The target was a globin domain-containing protein from a sea star (Asteroidea): MADTEAAPLSSVQINAVQESWKIIVANSKENGVTLIKRMLTEHPEILHLFSFGRCGLSGEAIFQQPMFHRHCQYVMESLDAAVNGLIDLTALVPVLEKLGEKHKSFQVKREHFQYLQEAFVFMLQKALGDDLTKNLAESWLAVYAVMVDTMASKM

The starting design was an 87-residue minibinder: MRKLTKAEKLRSANAQLGLEKYEFHMTVQGLTEDIKIFDAVMAQVNKLIEEAMSLDPDSPKHAEVLKKKDALQKELKEKLEAYQAAQ

The two are predicted to dock like this:
């Protein structure tokens, strides 16, 4: 039995994710910094994967660089695009596969998406508070898993 | 399987372009953090992506804009290959 592939996303999960995402994007700049800064402070060994982590700076100075903020913006824009495309996931697959190949070319590994997932949950908890119910969190994790599995198929 | 509304089709097309935009930004940032010669091409590609997002994906103008975007992205890849060969 091949039960290792991600389960199909239900329309209920997609709707819940898309509605809660509106709250996140209302403060996209702040939430993007929360997301990426959390990941990098919890896993400083991956700083070398980023140009702004290779500049000889340490501590908070790393996160004051324009390139760090541009990266946060790009990540949030990509998540926004992916979330908005969930109704037609089949159309997203080729683009997600190309994005996975791009991450591989920068030496990003599948385990690094687990680090990002931890930070993403932290951001959701901070931004949504009590509105992040168990069912909503599970819906987000299911969406995240589908996207990462699609990208990782090419990594 | 239900038929997507016109609004849902537009949202799907915009999502695909948005992910392509991010892949493009990763490519350029990884290659050109210190090299301004790619800035103009990057700006032009981003502008064409934004224009395409404002257009009906079924329109001839949308197809024309995407062709221009694809040509510039190919040009960027060729400049990268020339740059790497010169290193």
């Amino acid at each position: 039995m091949a039960d290792t592939e991600a389960a199909p996303l239900s329309s209920v999960q997609i709707n819940a994710v898309q509605e809660s995402w509106k709250i996140i994007v209302a403060n996209s700049k702040e939430n993007g910094v929360t997301l990426i800064k959390r990941m990098l402070t919890e896993h400083p060994e991956i700083l070398h994967l980023f140009s702004f982590g290779r500049c000889g700076l340490s501590g908070e100075a790393i996160f004051q660089q324009p390139m760090f903020h541009r990266h946060c913006q790009y990540v949030m824009e990509s998540l926004d695009a992916a979330v908005n495309g969930l109704i037609d996931l089949t159309a997203l697959v080729p683009v997600l596969e190309k994005l996975g190949e791009k991450h591989k070319s920068f030496q990003v590994k599948r385990e690094h998406f687990q680090y990002l997932q931890e930070a993403f949950v932290f951001m959701l908890q901070k931004a949504l508070g009590d509105d992040l119910t168990k069912n909503l969190a599970e819906s987000w994790l299911a969406v995240y898993a589908v996207m990462v599995d699609t990208m990782a198929s090419k990594m | 399987m239900r038929k997507l509304t016109k609004a849902e089709k537009l949202r799907s097309a915009n999502a695909q372009l948005g992910l392509e935009k991010y892949e493009f930004h990763m490519t350029v940032q990884g290659l050109t953090e210190d090299i301004k010669i790619f800035d103009a091409v990057m700006a032009q590609v981003n502008k064409l992506i934004e224009e395409a997002m404002s257009l009906d994906p079924d329109s001839p103008k949308h197809a024309e804009v995407l062709k221009k975007k694809d040509a510039l992205q190919k040009e960027l890849k060729e400049k990268l290959e020339a740059y790497q060969a010169a290193q």

The site was a mostly helical surface, along which the binder laid its first helix. In the middle, binder Leu19 and Tyr22 covered a largely nonpolar patch that included target Tyr74, Val75, Leu92, Val95 and Leu99. At one end, binder Arg11 and Ser12 hydrogen-bonded to target Asn84 and Asp88, respectively. Toward the other, binder Met26 lay against target Lys102, His103 and Phe106. All structures and effects on binding here were computed by a prediction model, and none was measured. Each step mutated the best design so far, called the baseline.

The first step, L4N, changed a loop leucine that rested against target Asp88. From what the model said, it likely diminished binding greatly. No reliable bound arrangement emerged. The shorter, polar asparagine may have been a poor substitute for leucine's packing at this edge.

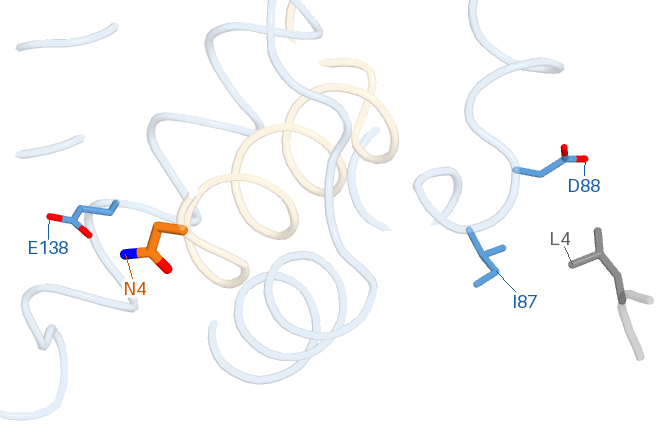
L4N with target Ile87, Asp88 and Glu138, showing the old side chain in gray, the new one in orange and target residues in blue. The close-ups each come from a single predicted structure, whose polar contacts are dashed; a bond that most other predictions lack is treated as absent in the text.

A15D/K21E altered two first-helix residues: Ala15, which grazed target Ala81, Asn84, Gly85 and Leu92, and Lys21, which just reached target Glu77. As a result of the pair, predicted affinity decreased sharply. The model could not place the binder with confidence. A carboxylate in the close space at position 15, or one facing Glu77, could have been responsible.

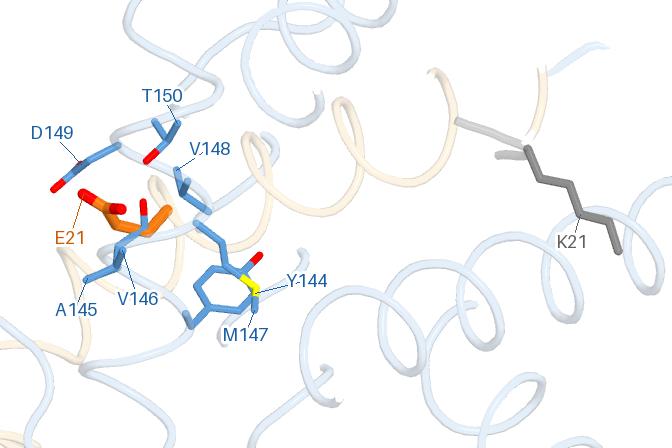
K21E, drawn with target residues Tyr144 through Thr150.

Y22V replaced the binder tyrosine that lay against target Tyr74, Val75, Ser78 and Leu99. Introduced into the binder, it gave a predicted affinity that was severely compromised. The docking became uncertain, plausibly because valine is too short to cover the surface spanned by an aromatic ring.

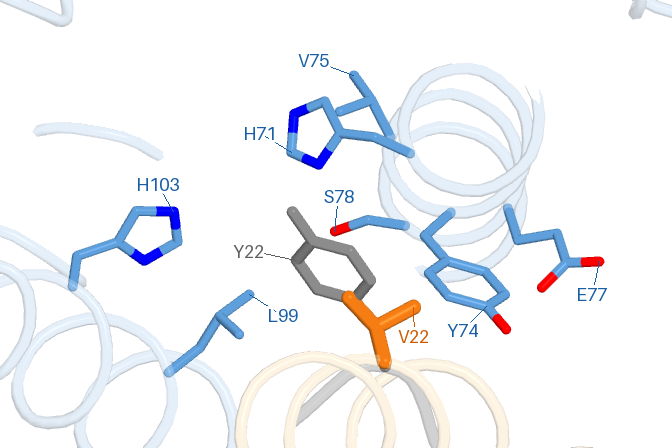
Y22V with target Tyr74, Val75, Ser78 and Leu99.

A15S/Y22S put serine in place of both that tyrosine and the alanine near target Gly85. When this was tried, binding to the target dropped steeply, per the model, leaving no dependable contacts to inspect. Loss of the ring may have been enough, although the two mutations were not separated.

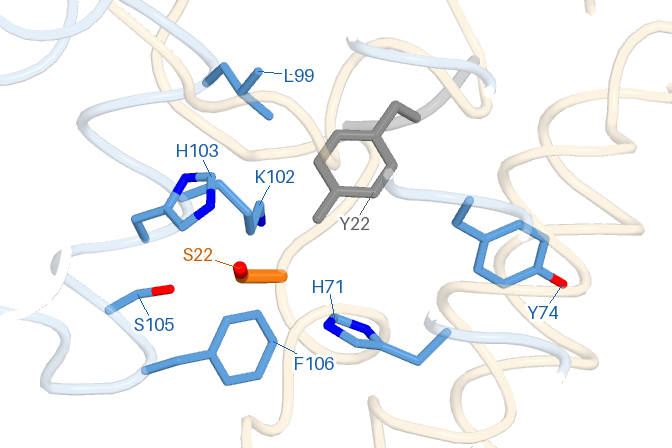
Y22S with target His71, Tyr74, Leu99 and His103.

A15M/Y22Q gave longer, flexible side chains to the same two positions, facing target Gly85 and Tyr74. The pair was likely a major setback. The model settled on no convincing complex. Methionine may have crowded position 15, and glutamine offered little of the flat, nonpolar surface of tyrosine.

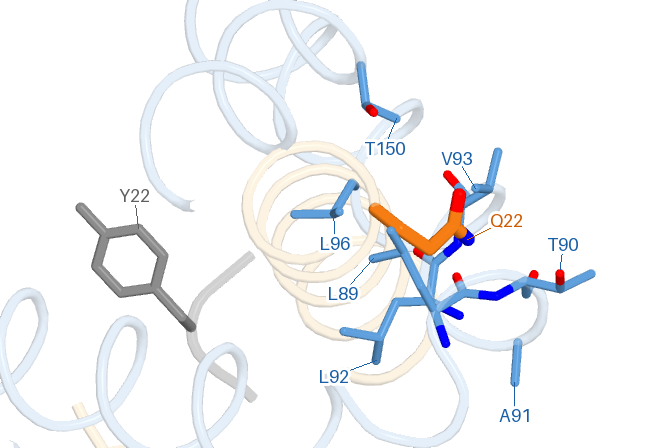
Y22Q, drawn with target Leu89, Ala91, Leu92 and Leu96.

E8F/S12Q changed the early part of the first helix, where Glu8 brushed target Ile87 and Ser12 hydrogen-bonded to target Asp88. According to the model, the pair likely weakened binding greatly. The binder's position was unresolved. Glutamine may have been too long to reproduce serine's close hydrogen bond, but the bulky phenylalanine could also have interfered.

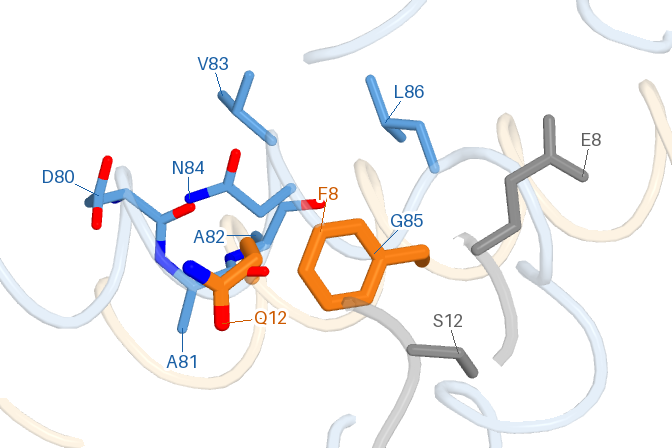
E8F/S12Q with target residues Asp80 through Leu86.

Q29M replaced a glutamine late in the first helix that leaned on target Tyr74. As a result of this mutation, predicted affinity increased. Met29 kept that contact and added target Met67, while binder Ile35 also reached Met67 and binder Glu33 formed a salt bridge with target Arg54. A flexible, nonpolar side chain probably suited these methionine and aromatic neighbors better than an amide did. Q29M entered the baseline.

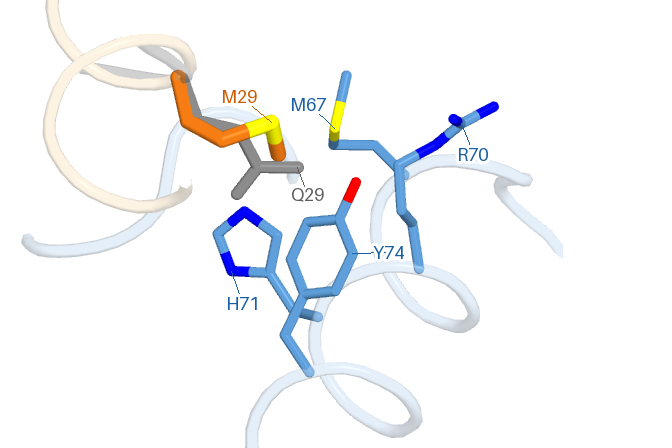
Q29M with target Met67, Arg70, His71 and Tyr74.

A15L enlarged the alanine that lightly touched target Ala81, Asn84, Gly85 and Leu92. Introduced into the new baseline, it left the computed affinity badly compromised, with no trustworthy placement. Since leucine is nonpolar and favors helices, lack of room was the likeliest explanation. A residue with only light contacts can still mark a spot where two helices approach closely.

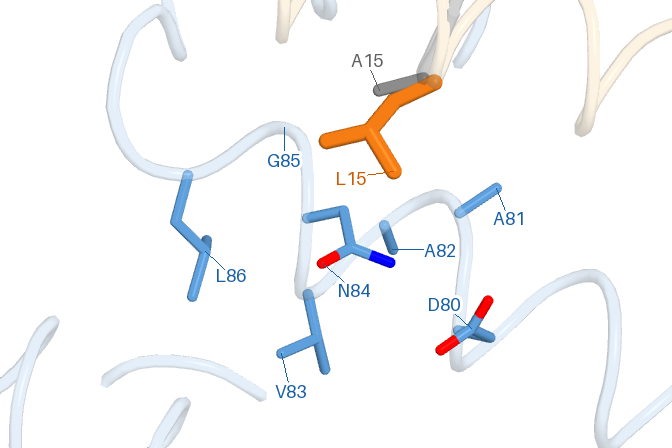
A15L with target Ala81, Asn84 and Gly85.

E23S/E33F removed two binder carboxylates. Glu23 lay along target Lys98 and Leu99 and formed a salt bridge with Lys102, while Glu33, in a loop, paired with target Arg54. With both mutations in place, binding fell heavily, per the model. No clear binding mode remained. Lost charge pairing or lost packing at position 23 could have contributed.

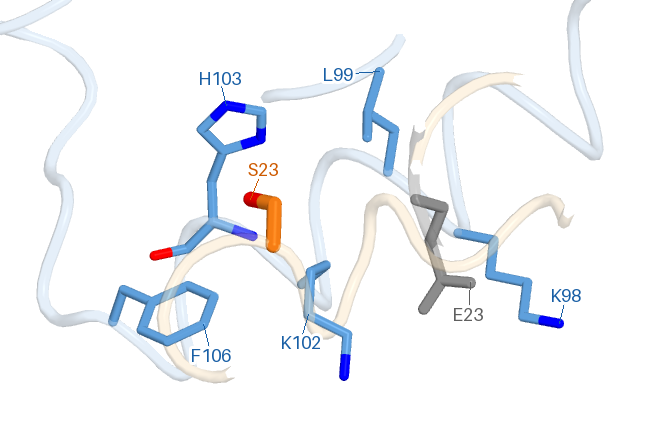
E23S with target Lys98, Leu99 and Lys102.

M42K changed a second-helix methionine that only skimmed target Tyr74. It was likely a large setback. The predicted complex was unreliable, and so slight a contact did not readily explain the loss. A charge here may have disturbed the binder's own helix packing or been poorly solvated beside the target.

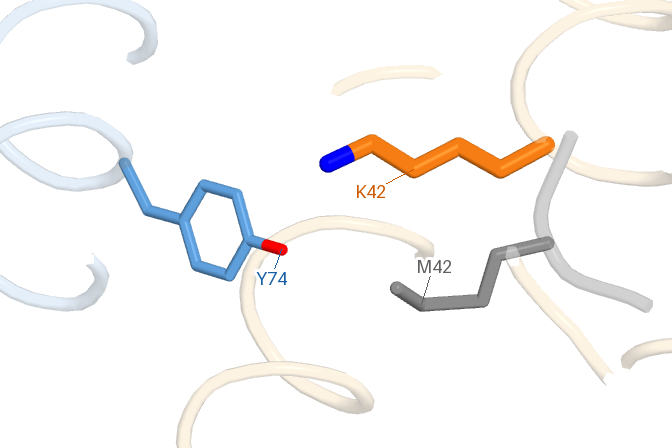
M42K with target Tyr74.

A15R put a long, positive side chain in place of the alanine next to target Ala81 and Gly85. From the model's account, it likely reduced binding drastically. The binder had no well-defined position, consistent with a space too tight for large side chains, whether charged or nonpolar.

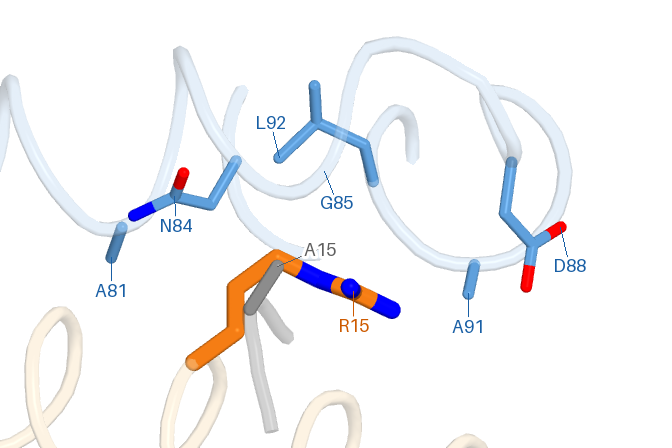
A15R with target Ala81, Asn84, Gly85, Asp88 and Leu92.

E8I/E23D changed Glu8, which in this baseline rested on target Ile87, and shortened Glu23, the partner of target Lys102. As a result, expected affinity decreased greatly. The new contacts could not be read with confidence. Aspartate kept the charge but has less reach and suits helices less well, though isoleucine at position 8 might equally have been the cause.

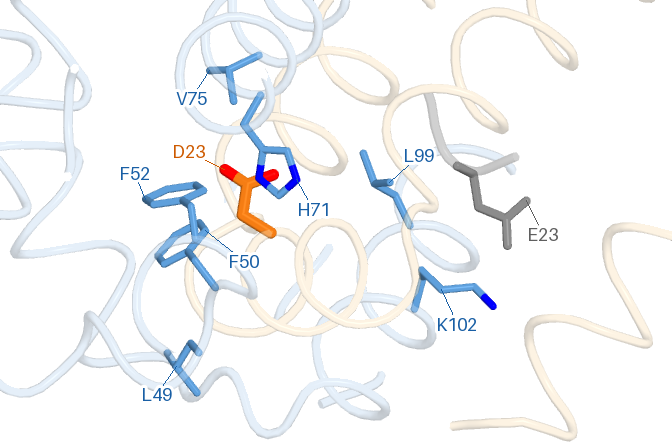
E23D with target His71, Val75, Leu99 and Lys102.

T5S/R11Q altered Thr5, a loop residue with no persistent target contact, and Arg11, which hydrogen-bonded to both the backbone and side chain of target Asn84. Introduced together, they gave a predicted affinity that was greatly improved. Ser5 still made no lasting contact, whereas Gln11 kept the backbone hydrogen bond and nestled against target Asn84 and Ile87.

Farther along, binder Lys21, Glu33 and Phe38 gained contacts with target Tyr74, Ser51 and Met67, respectively. Binder Met29 left target Tyr74, and Glu33 lost its salt bridge to target Arg54. The shorter, neutral glutamine may have let the whole binder settle more favorably, but a contribution from Ser5 could not be excluded. Both mutations joined Q29M in the baseline.

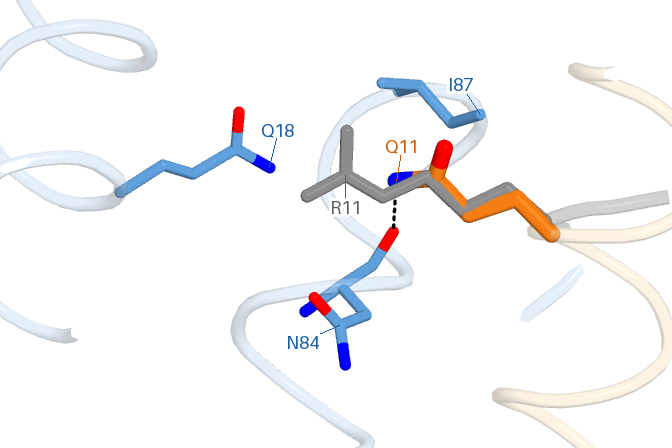
R11Q with target Gln18, Asn84 and Ile87.

Y22F/Q84K removed the hydroxyl from the ring lying on target Tyr74, Val75, Ser78 and Leu99, and changed binder Gln84, a third-helix residue without a stable target contact. When the pair was tried, binding held about steady, per the model. Phe22 kept the ring's contacts and added target His71, which also gained a hydrogen bond from binder His25. Binder Lys84 remained unengaged. The ring thus seemed to matter more than its hydroxyl. Neither mutation was carried forward.

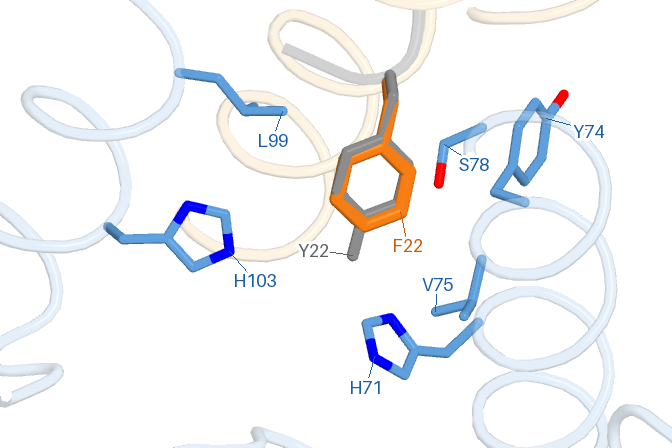
Y22F with target His71, Tyr74, Val75, Ser78 and Leu99.

E23I replaced the glutamate that now lay against target Lys98, Leu99 and Lys102 without a steady salt bridge. It was likely a wash. Ile23 touched the same residues, and binder Glu20 gained a salt bridge to target Lys98. Lysine has a long hydrocarbon stem, so packing may have mattered more than charge at position 23 in this baseline, or the new bridge may have compensated. The baseline kept Glu23.

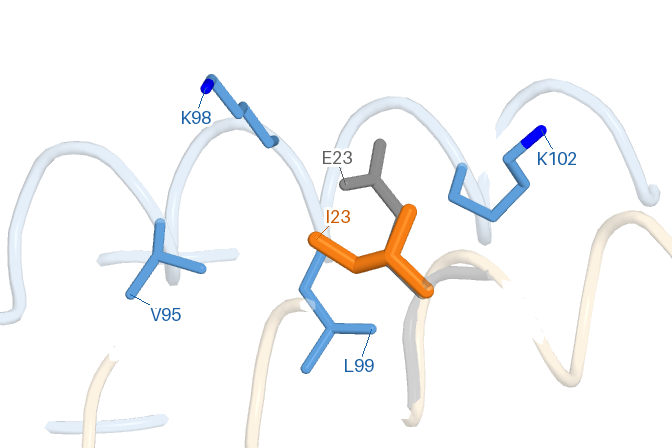
E23I with target Val95, Lys98, Leu99 and Lys102.

L19V/M42Y changed Leu19, seated among target Ser78, Ala81, Leu92, Val95 and Leu96, and Met42, by now resting on target Tyr74. By the model's reckoning, the pair likely diminished binding greatly. Val19 reached only target Val95 and Leu99. Tyr42 still met target Tyr74, but binder Lys21 lost its contact with that residue and binder Asn46 lost its hydrogen bond to it. An underfilled pocket at position 19 and crowding at position 42 were both plausible causes.

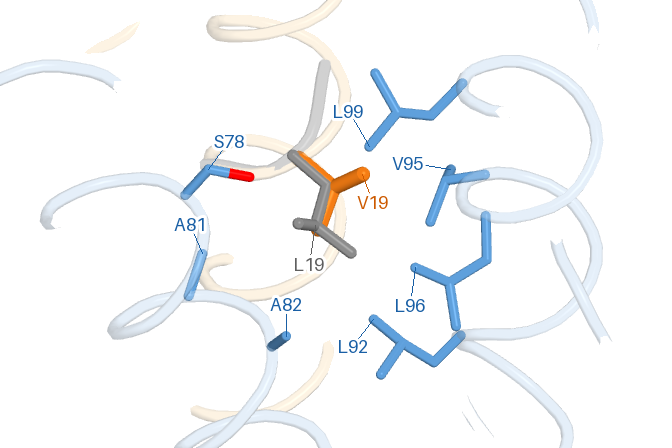
L19V with target Ser78, Ala81, Leu92, Val95, Leu96 and Leu99.

Y22F, on its own, changed the tyrosine covering target Tyr74, Val75, Ser78 and Leu99. After this mutation, predicted affinity roughly held. Phe22 preserved all of those contacts, again suggesting that the hydroxyl was dispensable. The baseline kept Tyr22.

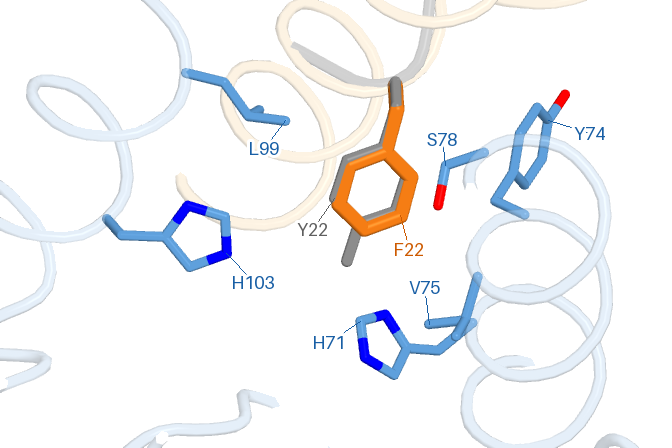
Y22F with target Tyr74, Val75, Ser78, Leu99 and His103.

The best design overall carried T5S/R11Q/Q29M and was predicted to bind far better than the start: MRKLSKAEKLQSANAQLGLEKYEFHMTVMGLTEDIKIFDAVMAQVNKLIEEAMSLDPDSPKHAEVLKKKDALQKELKEKLEAYQAAQ

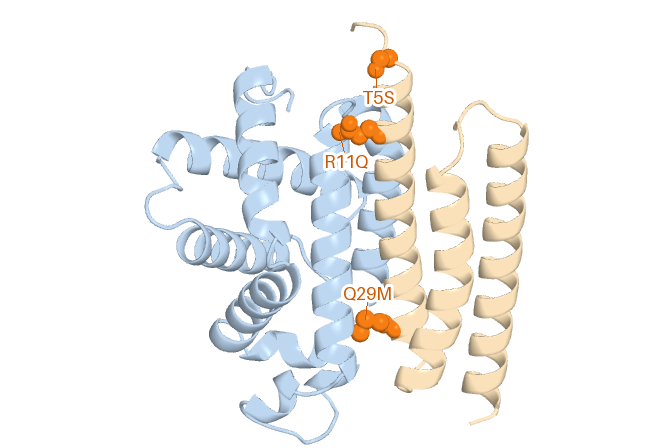
The whole final complex, with the target in pale blue, the binder in pale orange and the side chains that differ from the start as orange spheres.

Taken together, the predictions favored a binder helix with a well-fitted nonpolar center: leucine at position 19 against target Leu92, Val95 and Leu96, tyrosine or phenylalanine at 22 against target Tyr74, Val75 and Leu99, and a small alanine at 15. They preferred methionine to glutamine at 29, beside target Met67, and accepted glutamate or isoleucine at 23, along target Lys98 and Lys102. Near target Asn84, Ile87 and Asp88, the favored design kept Leu4, Glu8 and Ser12 and used Gln11, which was tested only together with Ser5.

Binder Met26 and Thr27 extended the modelled interface around target Lys102. From the second helix, Ile35 and Phe38 covered target Met67, Asp39 paired with target Arg70, and Met42 and Asn46 met target Tyr74. Of these supporting residues, only Met42 was varied.

The clearest things to avoid, according to the predictions, were bulk at binder position 15, loss of the ring at 22, asparagine at 4 and lysine at 42. Shorter side chains at 19 or 23 and a longer one at 12 also appeared in designs predicted to bind much worse, though always alongside another mutation.